# Shaping a nanobody against an Arthrobacter DUF2958 protein

The target is a DUF2958 domain-containing protein from Arthrobacter. The site in question combines strands, loops and a little helix, with hydrophobic side chains lying among polar and acidic ones. Nothing here has been assayed: the structures and all effects on binding are a model's predictions.

Target sequence: MAYPTFPEINRDRRGYPFYGPELSDAPDLYGTEEVPAEEKLVYARYSLGESEWMIFETDKLTGEAFGFVVLNGDTEMAEMGYIDVMALEGAVTPFGSIIERDRNWTPKPFGEVDPRGR

The binder, a nanobody of 126 residues, starts as: QVQLVESGGGSVQAGGSLRLSCAASGNISGYDELGWFRQAPGKEREGVAALLRGSGSTYYADSVKGRFTVSLDNAKNTVYLQMNSLKPEDTALYYCAATRLILGDNLLTIDELTYWGQGTQVTVSA

Backbone model:
Amino acid sequence: MAYPTFPEINRDRRGYPFYGPELSDAPDLYGTEEVPAEEKLVYARYSLGESEWMIFETDKLTGEAFGFVVLNGDTEMAEMGYIDVMALEGAVTPFGSIIERDRNWTPKPFGEVDPRGR
Amino acid sequence: QVQLVESGGGSVQAGGSLRLSCAASGNISGYDELGWFRQAPGKEREGVAALLRGSGSTYYADSVKGRFTVSLDNAKNTVYLQMNSLKPEDTALYYCAATRLILGDNLLTIDELTYWGQGTQVTVSA
Repeated sequence: MAYPTFPEINRDRRGYPFYGPELSDAPDLYGTEEVPAEEKLVYARYSLGESEWMIFETDKLTGEAFGFVVLNGDTEMAEMGYIDVMALEGAVTPFGSIIERDRNWTPKPFGEVDPRGR
Repeated sequence: QVQLVESGGGSVQAGGSLRLSCAASGNISGYDELGWFRQAPGKEREGVAALLRGSGSTYYADSVKGRFTVSLDNAKNTVYLQMNSLKPEDTALYYCAATRLILGDNLLTIDELTYWGQGTQVTVSA
């Protein structure tokens, strides 16, 4: 089953699939538990403004993910955590902006793309 | 907390230009999106122009595309709206707004927090 299994609220507005095909290849939750942080593969990157979400693991049945989160460009508070990807898909700011997926993303090690200045 | 103060509004003839300024009292570098809304009498507030930090992407309402330009001066902590070829339909109270994403009450959700200015009046005569 390709990820995602959930309907997209903002699909027409976005014009492309929010749940990229590479997410179907991501490990299940806890699947990278023994992988050093810098070696975890990032299967997808989402962003709005200076906020971004890099996905390491997904639960294809629930839409829950584990990844690295930076809010508002605040790299000091940035950390790994659980992410509700369905909530990201549905979010709309008062300006009408929506969270976008990097459509040219290919899986790569977190150590190469860590926004904390690697 | 950021406080936003608009200026530059006024009266102008159709076809004229105005530049609105939005000075922030706090550091706007921690906000994801900055921009302008407007509200005409008897109408709902509508988004006019926005700038996404990071990418620098801009958004404009169809009614103002090609006539209005939003920009940001980080050094002056100020957001601008350049309005050209003004029409009577542009008459409204113009608000500056800044939006940041925050964690919701649980770790699985993202909320937003938006700060608004008090507004500056733009009046365009036929």

Numbering runs sequentially along each chain and follows no antibody scheme.

In the starting model, the target loop carrying Pro94 and Phe95 meets the binder's CDR loops and its framework residue Phe37. Binder CDR1 and CDR2 cover the target's turn from Leu48 to Ser51, while CDR3 reaches across target Trp53, Leu71, Asn72 and Tyr82. Each variant is made from the best design so far and compared with it.

## CDR1 and CDR2 around the target's turn and Phe95 loop

Swapping in G54A is predicted to leave the nanobody a weaker binder. Binder Gly54, in CDR2, only grazes target Gly49 and Glu50, and with alanine there the model finds no reliable placement for the binder. Glycine needs little room and allows backbone angles that other residues resist, and either property may matter here.

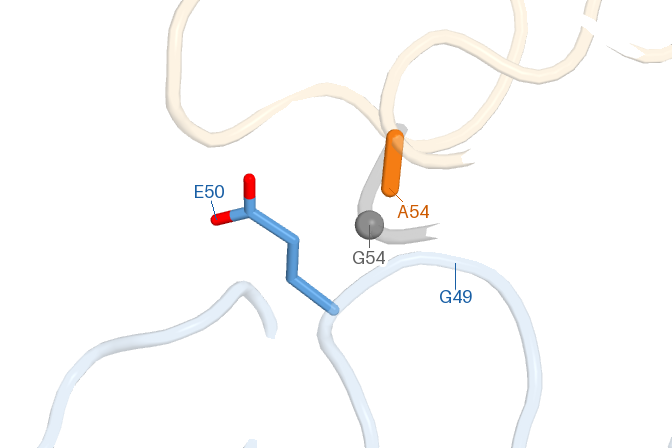
Binder substitution G54A beside target Gly49 and Glu50, with the old side chain in gray, the new one in orange and target residues in blue. Here and below, any dashes link polar atoms that lie close in one sampled model; the text counts only contacts that most of the models share.

Bearing E33Y+L103F, the binder is expected to hold the target less strongly. In CDR1, Glu33 hydrogen-bonds to target Thr93 and Ser97 and rests against Phe95; tyrosine keeps these contacts and adds packing with Thr93. In CDR3, Leu103 touches target Leu71, while phenylalanine also reaches Leu48, Ser51 and Trp53.

The whole binder shifts, however. Its Tyr59 and Leu107 pick up target Ser97 and Leu88, respectively, but its Asp32 loses the bonds to target Ser51 and its Phe37 leaves target Pro94. Larger side chains can gain contacts locally while costing others elsewhere.

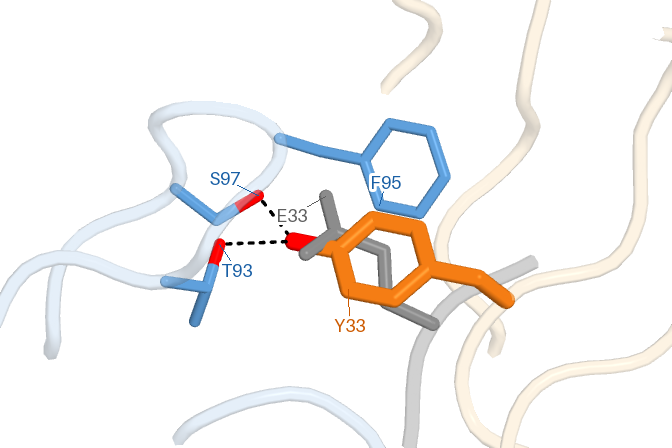
Binder substitution E33Y with target Thr93, Phe95 and Ser97.

L34F+T99K probably impairs binding severely, according to the model. Binder Leu34 in CDR1 lightly brushes target Phe95, and binder Thr99 in CDR3 brushes both Pro94 and Phe95. The variant has no trustworthy pose. Added bulk or a charge beside these nonpolar rings could be responsible, but the two effects cannot be separated.

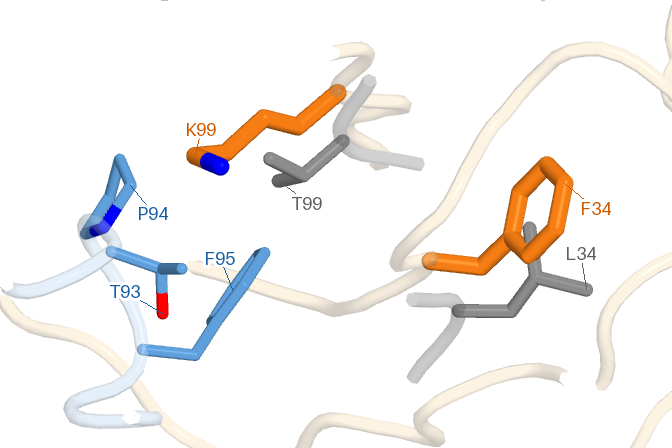
Binder substitutions L34F+T99K with target Thr93, Pro94 and Phe95.

What L52I produces is weaker predicted binding. Binder Leu52, in CDR2, lies against target Leu48 and Gly49, and the isoleucine variant cannot be placed with confidence. The two side chains are isomers, but isoleucine branches closer to the backbone, which suggests that shape matters here as well as hydrophobicity.

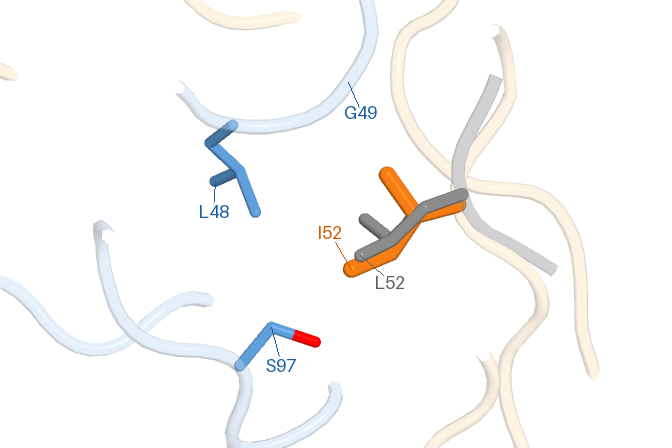
Binder substitution L52I with target Leu48, Gly49 and Ser97.

Were the binder to take on E33Y alone, the computed result would be a large loss of binding. Binder Glu33's arrangement with target Thr93, Phe95 and Ser97 gives way to an uncertain pose. A carboxylate presumably suits this hydroxyl-bearing spot better than a bulky ring does. The loss is smaller in E33Y+L103F, so binder Phe103 seems to compensate partly in that setting.

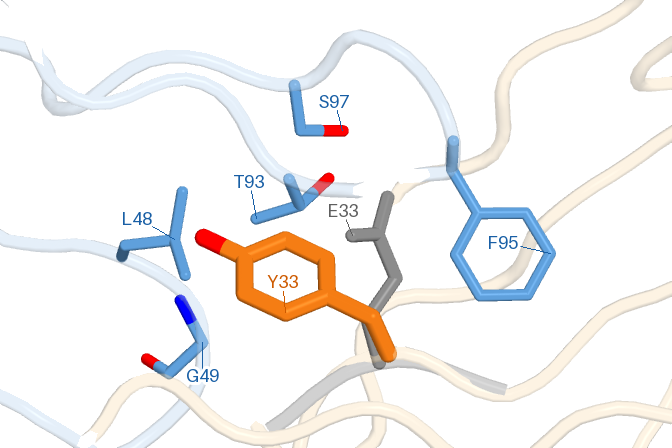
The E33Y variant laid onto the earlier design's pose, with target Leu48, Gly49, Thr93, Phe95 and Ser97.

## Contacts with target Glu50, Leu71 and Asn72

A note on G54S+L103F: predicted binding goes down. Beforehand, binder Gly54 skims target Gly49 and Glu50, and binder Leu103 meets target Leu71; afterwards, no dependable contacts can be read. The result agrees with a preference for glycine at position 54, although the phenylalanine may contribute.

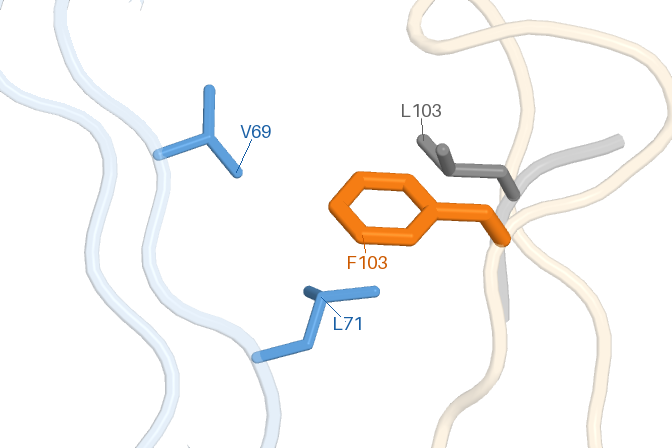
Binder substitution L103F with target Val69 and Leu71.

Swapping in D32Y+R100H is expected to leave a far weaker binder. Binder Asp32, in CDR1, touches target Leu48 and hydrogen-bonds to the backbone of Glu50 and Ser51 and to the Ser51 and Asn72 side chains. Binder Arg100, in CDR3, also bonds to and leans on target Asn72. The model cannot settle the variant on the target, perhaps because one or both rings fit poorly.

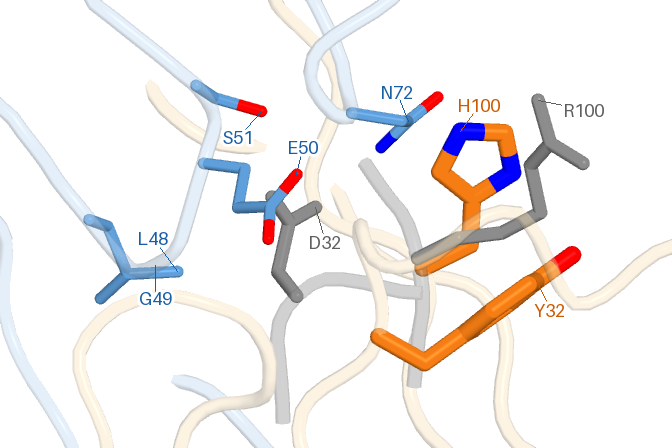
The D32Y+R100H variant laid onto the earlier design's pose, with target Leu48 through Ser51 and Asn72.

Bearing R53N+R100L, the binder is predicted to bind less strongly. Binder Arg53, in CDR2, forms a salt bridge with target Glu50 that neutral asparagine cannot make. Likewise, a leucine side chain cannot reproduce binder Arg100's hydrogen bond to target Asn72. With no reliable pose, either explanation remains an inference. The starting sequence is still the best design so far.

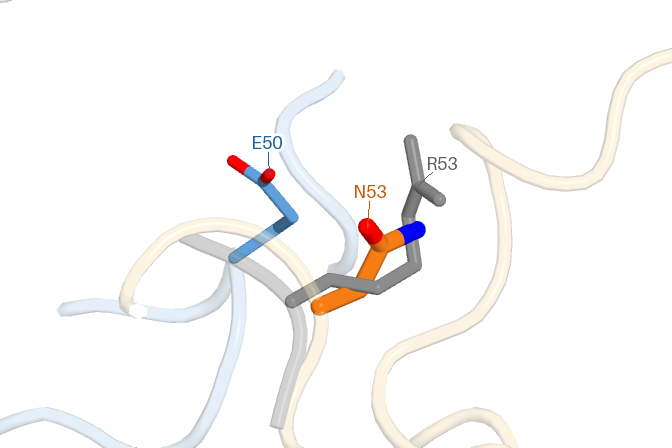
Binder substitution R53N with target Glu50.

## Beside target Pro94 and Phe95

G30N+T99I probably improves binding, according to the model. Where binder Thr99 only brushes target Pro94 and Phe95, Ile99 packs against both. Binder position 30, in CDR1, stays at the fringe of target Asn72 with either residue, and binder Leu52 loses its contact with target Gly49.

Isoleucine keeps threonine's branched shape while replacing the hydroxyl with hydrocarbon, a good match for two nonpolar rings. The contacts point toward that explanation, though neither substitution is tested alone. Both are carried forward.

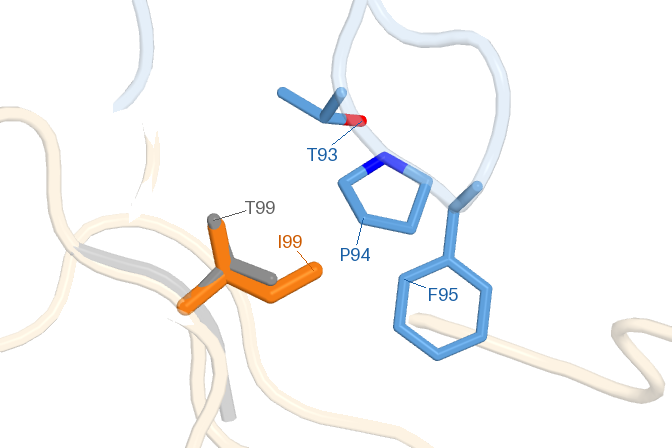
Binder substitution T99I with target Thr93, Pro94 and Phe95.

## The target's turn from Leu48 to Ser51

What L52N produces is much weaker modelled binding. In the best design so far, binder Leu52 still rests on target Leu48, whereas the asparagine variant has no convincing placement. Asparagine is roughly leucine-shaped but polar. Taken with L52I, this suggests that the position needs both leucine's shape and its nonpolar surface.

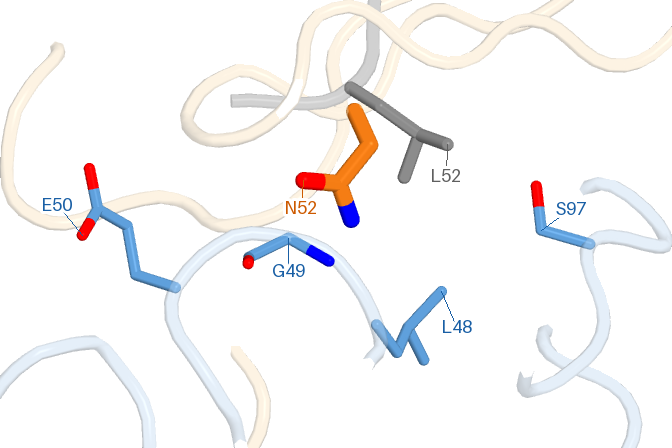
Binder substitution L52N with target Leu48, Gly49, Glu50 and Ser97.

Were the binder to take on G54S, the predicted result would be a large loss of binding. The backbone of binder Gly54 now hydrogen-bonds to target Glu50, and with serine the pose becomes uncertain. Here serine is the only change, which strengthens the inference that even a small side chain disturbs this part of CDR2.

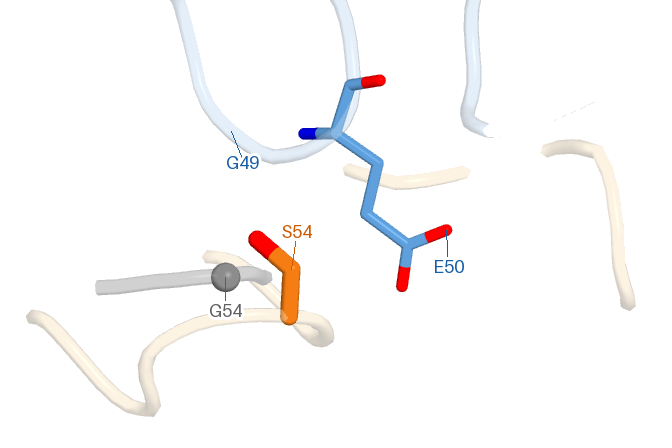
Binder substitution G54S with target Gly49 and Glu50.

A note on D32L: computed binding goes up. Binder Asp32's hydrogen bonds to target Glu50, Ser51 and Asn72 disappear, and Leu32 settles against target Leu48. Binder Leu52 regains target Gly49, and binder Arg53 trades its packing against target Glu50 for a salt bridge and a backbone-to-backbone hydrogen bond. Binder Gly54 and Arg100 lose their bonds to target Glu50 and Asn72, respectively.

Burying a carboxylate means stripping away its water, and its hydrogen bonds may not repay that cost. Leucine plausibly avoids the penalty while covering a hydrophobic neighbour. D32L joins the best design so far.

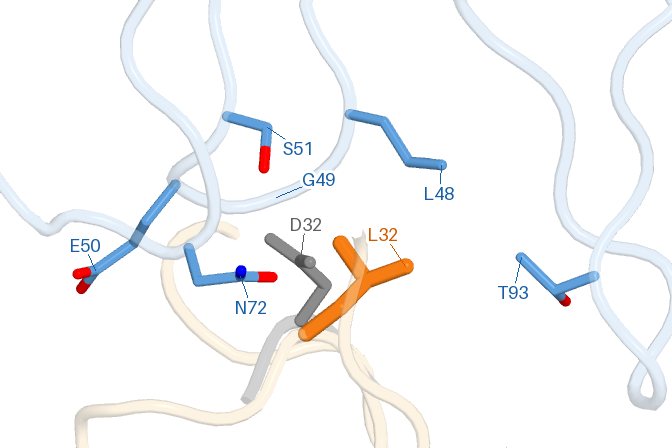
Binder substitution D32L with target Leu48 through Ser51, Asn72 and Thr93.

Swapping in L32K+S55N is predicted to leave a much weaker binder. Binder Leu32 sits against target Leu48, while binder Ser55, in CDR2, has no steady partner on the target. The variant yields no dependable pose. Returning a charge to position 32 is a plausible cause, but S55N could also alter its own loop.

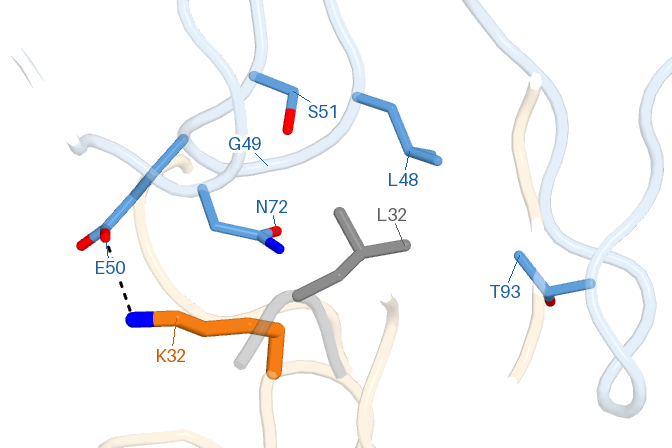
Binder substitution L32K with target Leu48 through Ser51, Asn72 and Thr93.

## Target Tyr82, Leu71 and the edges of the site

Bearing L108R+T114V, the binder is expected to hold the target more strongly. Both positions lie in CDR3. At this stage binder Leu108 lies against target Gly81 and Tyr82, with a backbone-to-backbone hydrogen bond to Tyr82. Arg108 keeps the Tyr82 packing, makes its backbone bond with target Asp84 instead, and adds a salt bridge to target Glu64. Binder position 114 only grazes target Pro94 before and after, and binder Arg100 gains packing against target Asn72.

Arginine seems suited to this spot because its long stem can lie along a ring while its charged tip reaches an acid. Its effect is not isolated from that of T114V, and both are kept.

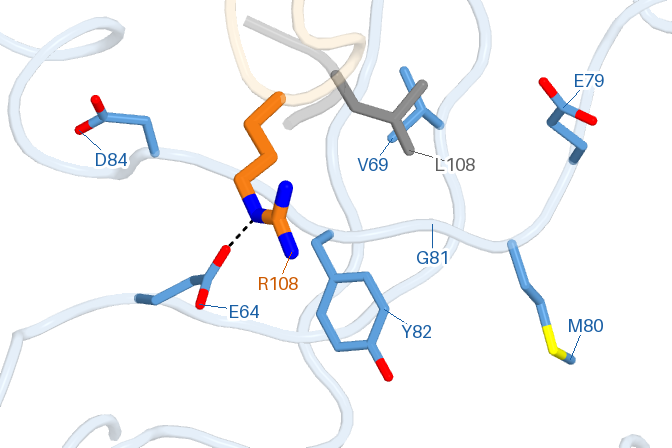
Binder substitution L108R with target residues including Glu64, Gly81, Tyr82 and Asp84.

G54L+L103I probably impairs binding severely, by the model's estimate. Binder Leu54 presses on target Glu50, which glycine hardly reaches, and Ile103 keeps leucine's contact with target Leu71. Binder Leu107 gains target Val69, Glu79 and Gly81. However, binder Leu52 comes away from target Leu48 and Gly49, and binder Arg53 loses its backbone bond to target Glu50. A side chain at 54 may pry CDR2 off the turn, consistent with the other substitutions there, although L103I could share the blame.

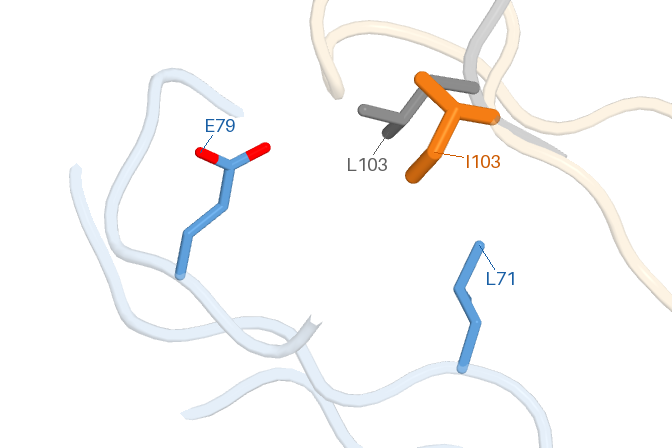
Binder substitution L103I with target Leu71 and Glu79.

What Y31H+G35A produces is far weaker predicted binding. In the binder's CDR1, Tyr31 makes no lasting contact and Gly35 scarcely meets target Phe95. The variant cannot be placed reliably, and the contacts do not explain the loss. One or both residues may help hold the binder's own shape.

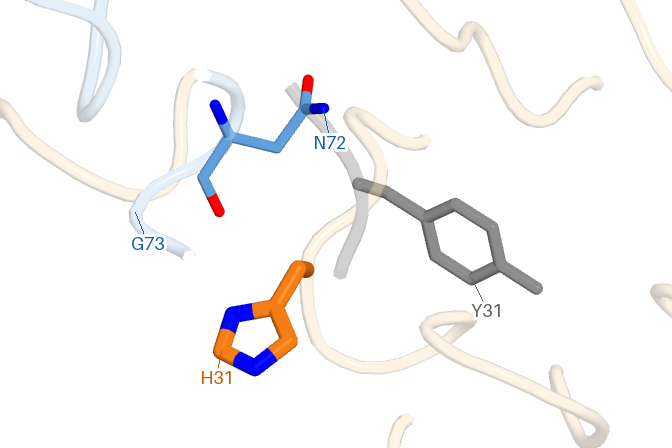
Binder substitution Y31H, with the variant laid onto the earlier design's pose, beside target Asn72 and Gly73.

Were the binder to take on E112S, the modelled result would be an improvement in binding. In the best design so far, binder Glu112 in CDR3 only skirts target Val92, Thr93 and Pro94. Ser112 nestles against Pro94, and binder Val114 now does too, although binder Leu101 loses a contact with target Leu71. A short, neutral side chain presumably lets this stretch approach the proline more closely than a long, charged one does. E112S is carried forward.

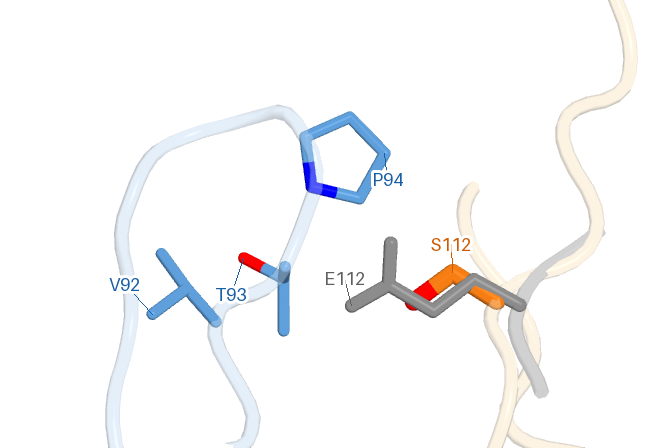
Binder substitution E112S with target Val92, Thr93 and Pro94.

A note on I102V+L107F: predicted binding stays about where it is. In CDR3, binder position 102 only brushes target Leu71, and position 107 only brushes target Tyr82, both before and after. These peripheral positions appear to tolerate this exchange of hydrophobic residues, and the pair is not adopted.

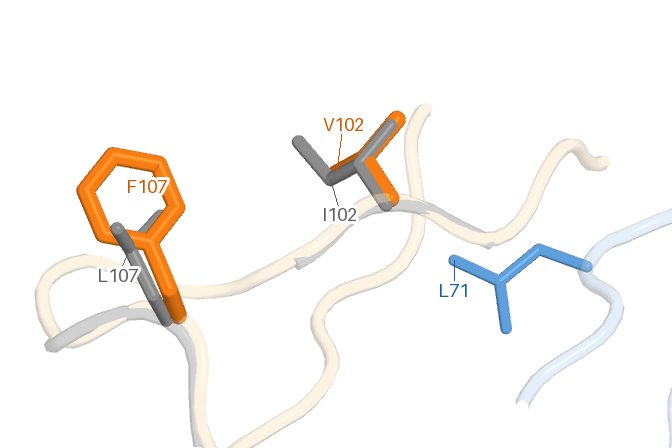
Binder substitutions I102V+L107F with target Leu71.

## The whole interface

The best design overall carries G30N+D32L+T99I+L108R+E112S+T114V. It is predicted to bind far better than the starting design, and its interface is modelled with confidence.

Final sequence: QVQLVESGGGSVQAGGSLRLSCAASGNISNYLELGWFRQAPGKEREGVAALLRGSGSTYYADSVKGRFTVSLDNAKNTVYLQMNSLKPEDTALYYCAAIRLILGDNLRTIDSLVYWGQGTQVTVSA

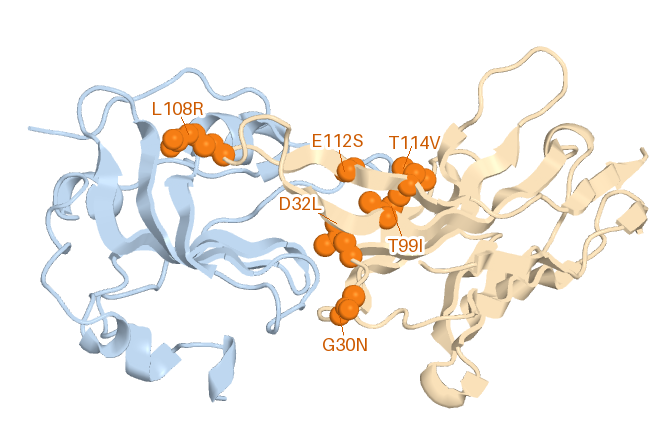
The final complex, with the target in pale blue, the binder in pale orange and side chains that differ from the start as orange spheres.

The predictions favor a largely nonpolar cradle for target Pro94 and Phe95, formed by binder Phe37, Ala50, Ala97, Ile99 and Val114, with a small neutral serine at 112. Beside it, they favor glutamate at binder position 33, bonding to target Thr93 and Ser97. At the target's turn, they favor leucines at binder positions 32 and 52 against target Leu48, with glycine at binder position 54.

Along CDR3, the favored design covers target Trp53 and Leu71 with aliphatic Leu101, Leu103 and Ile110. Backbone hydrogen bonds tie binder Leu101 to target Asn72 and binder Arg108 to target Asp84. That arginine also spans target Tyr82 and Glu64, while binder Thr109 rests against target Asp84 and Ala87.

On the binder, the predictions disfavor adding a side chain at 54, tyrosine at 33, and isoleucine or asparagine at 52. Less certainly, because the evidence comes from paired substitutions, they disfavor lysine at 32 or 99, tyrosine at 32, replacing Arg53 and Arg100, and altering Tyr31 and Gly35. Across the site, they favor side chains that match the local shape and polarity without displacing their neighbours' contacts.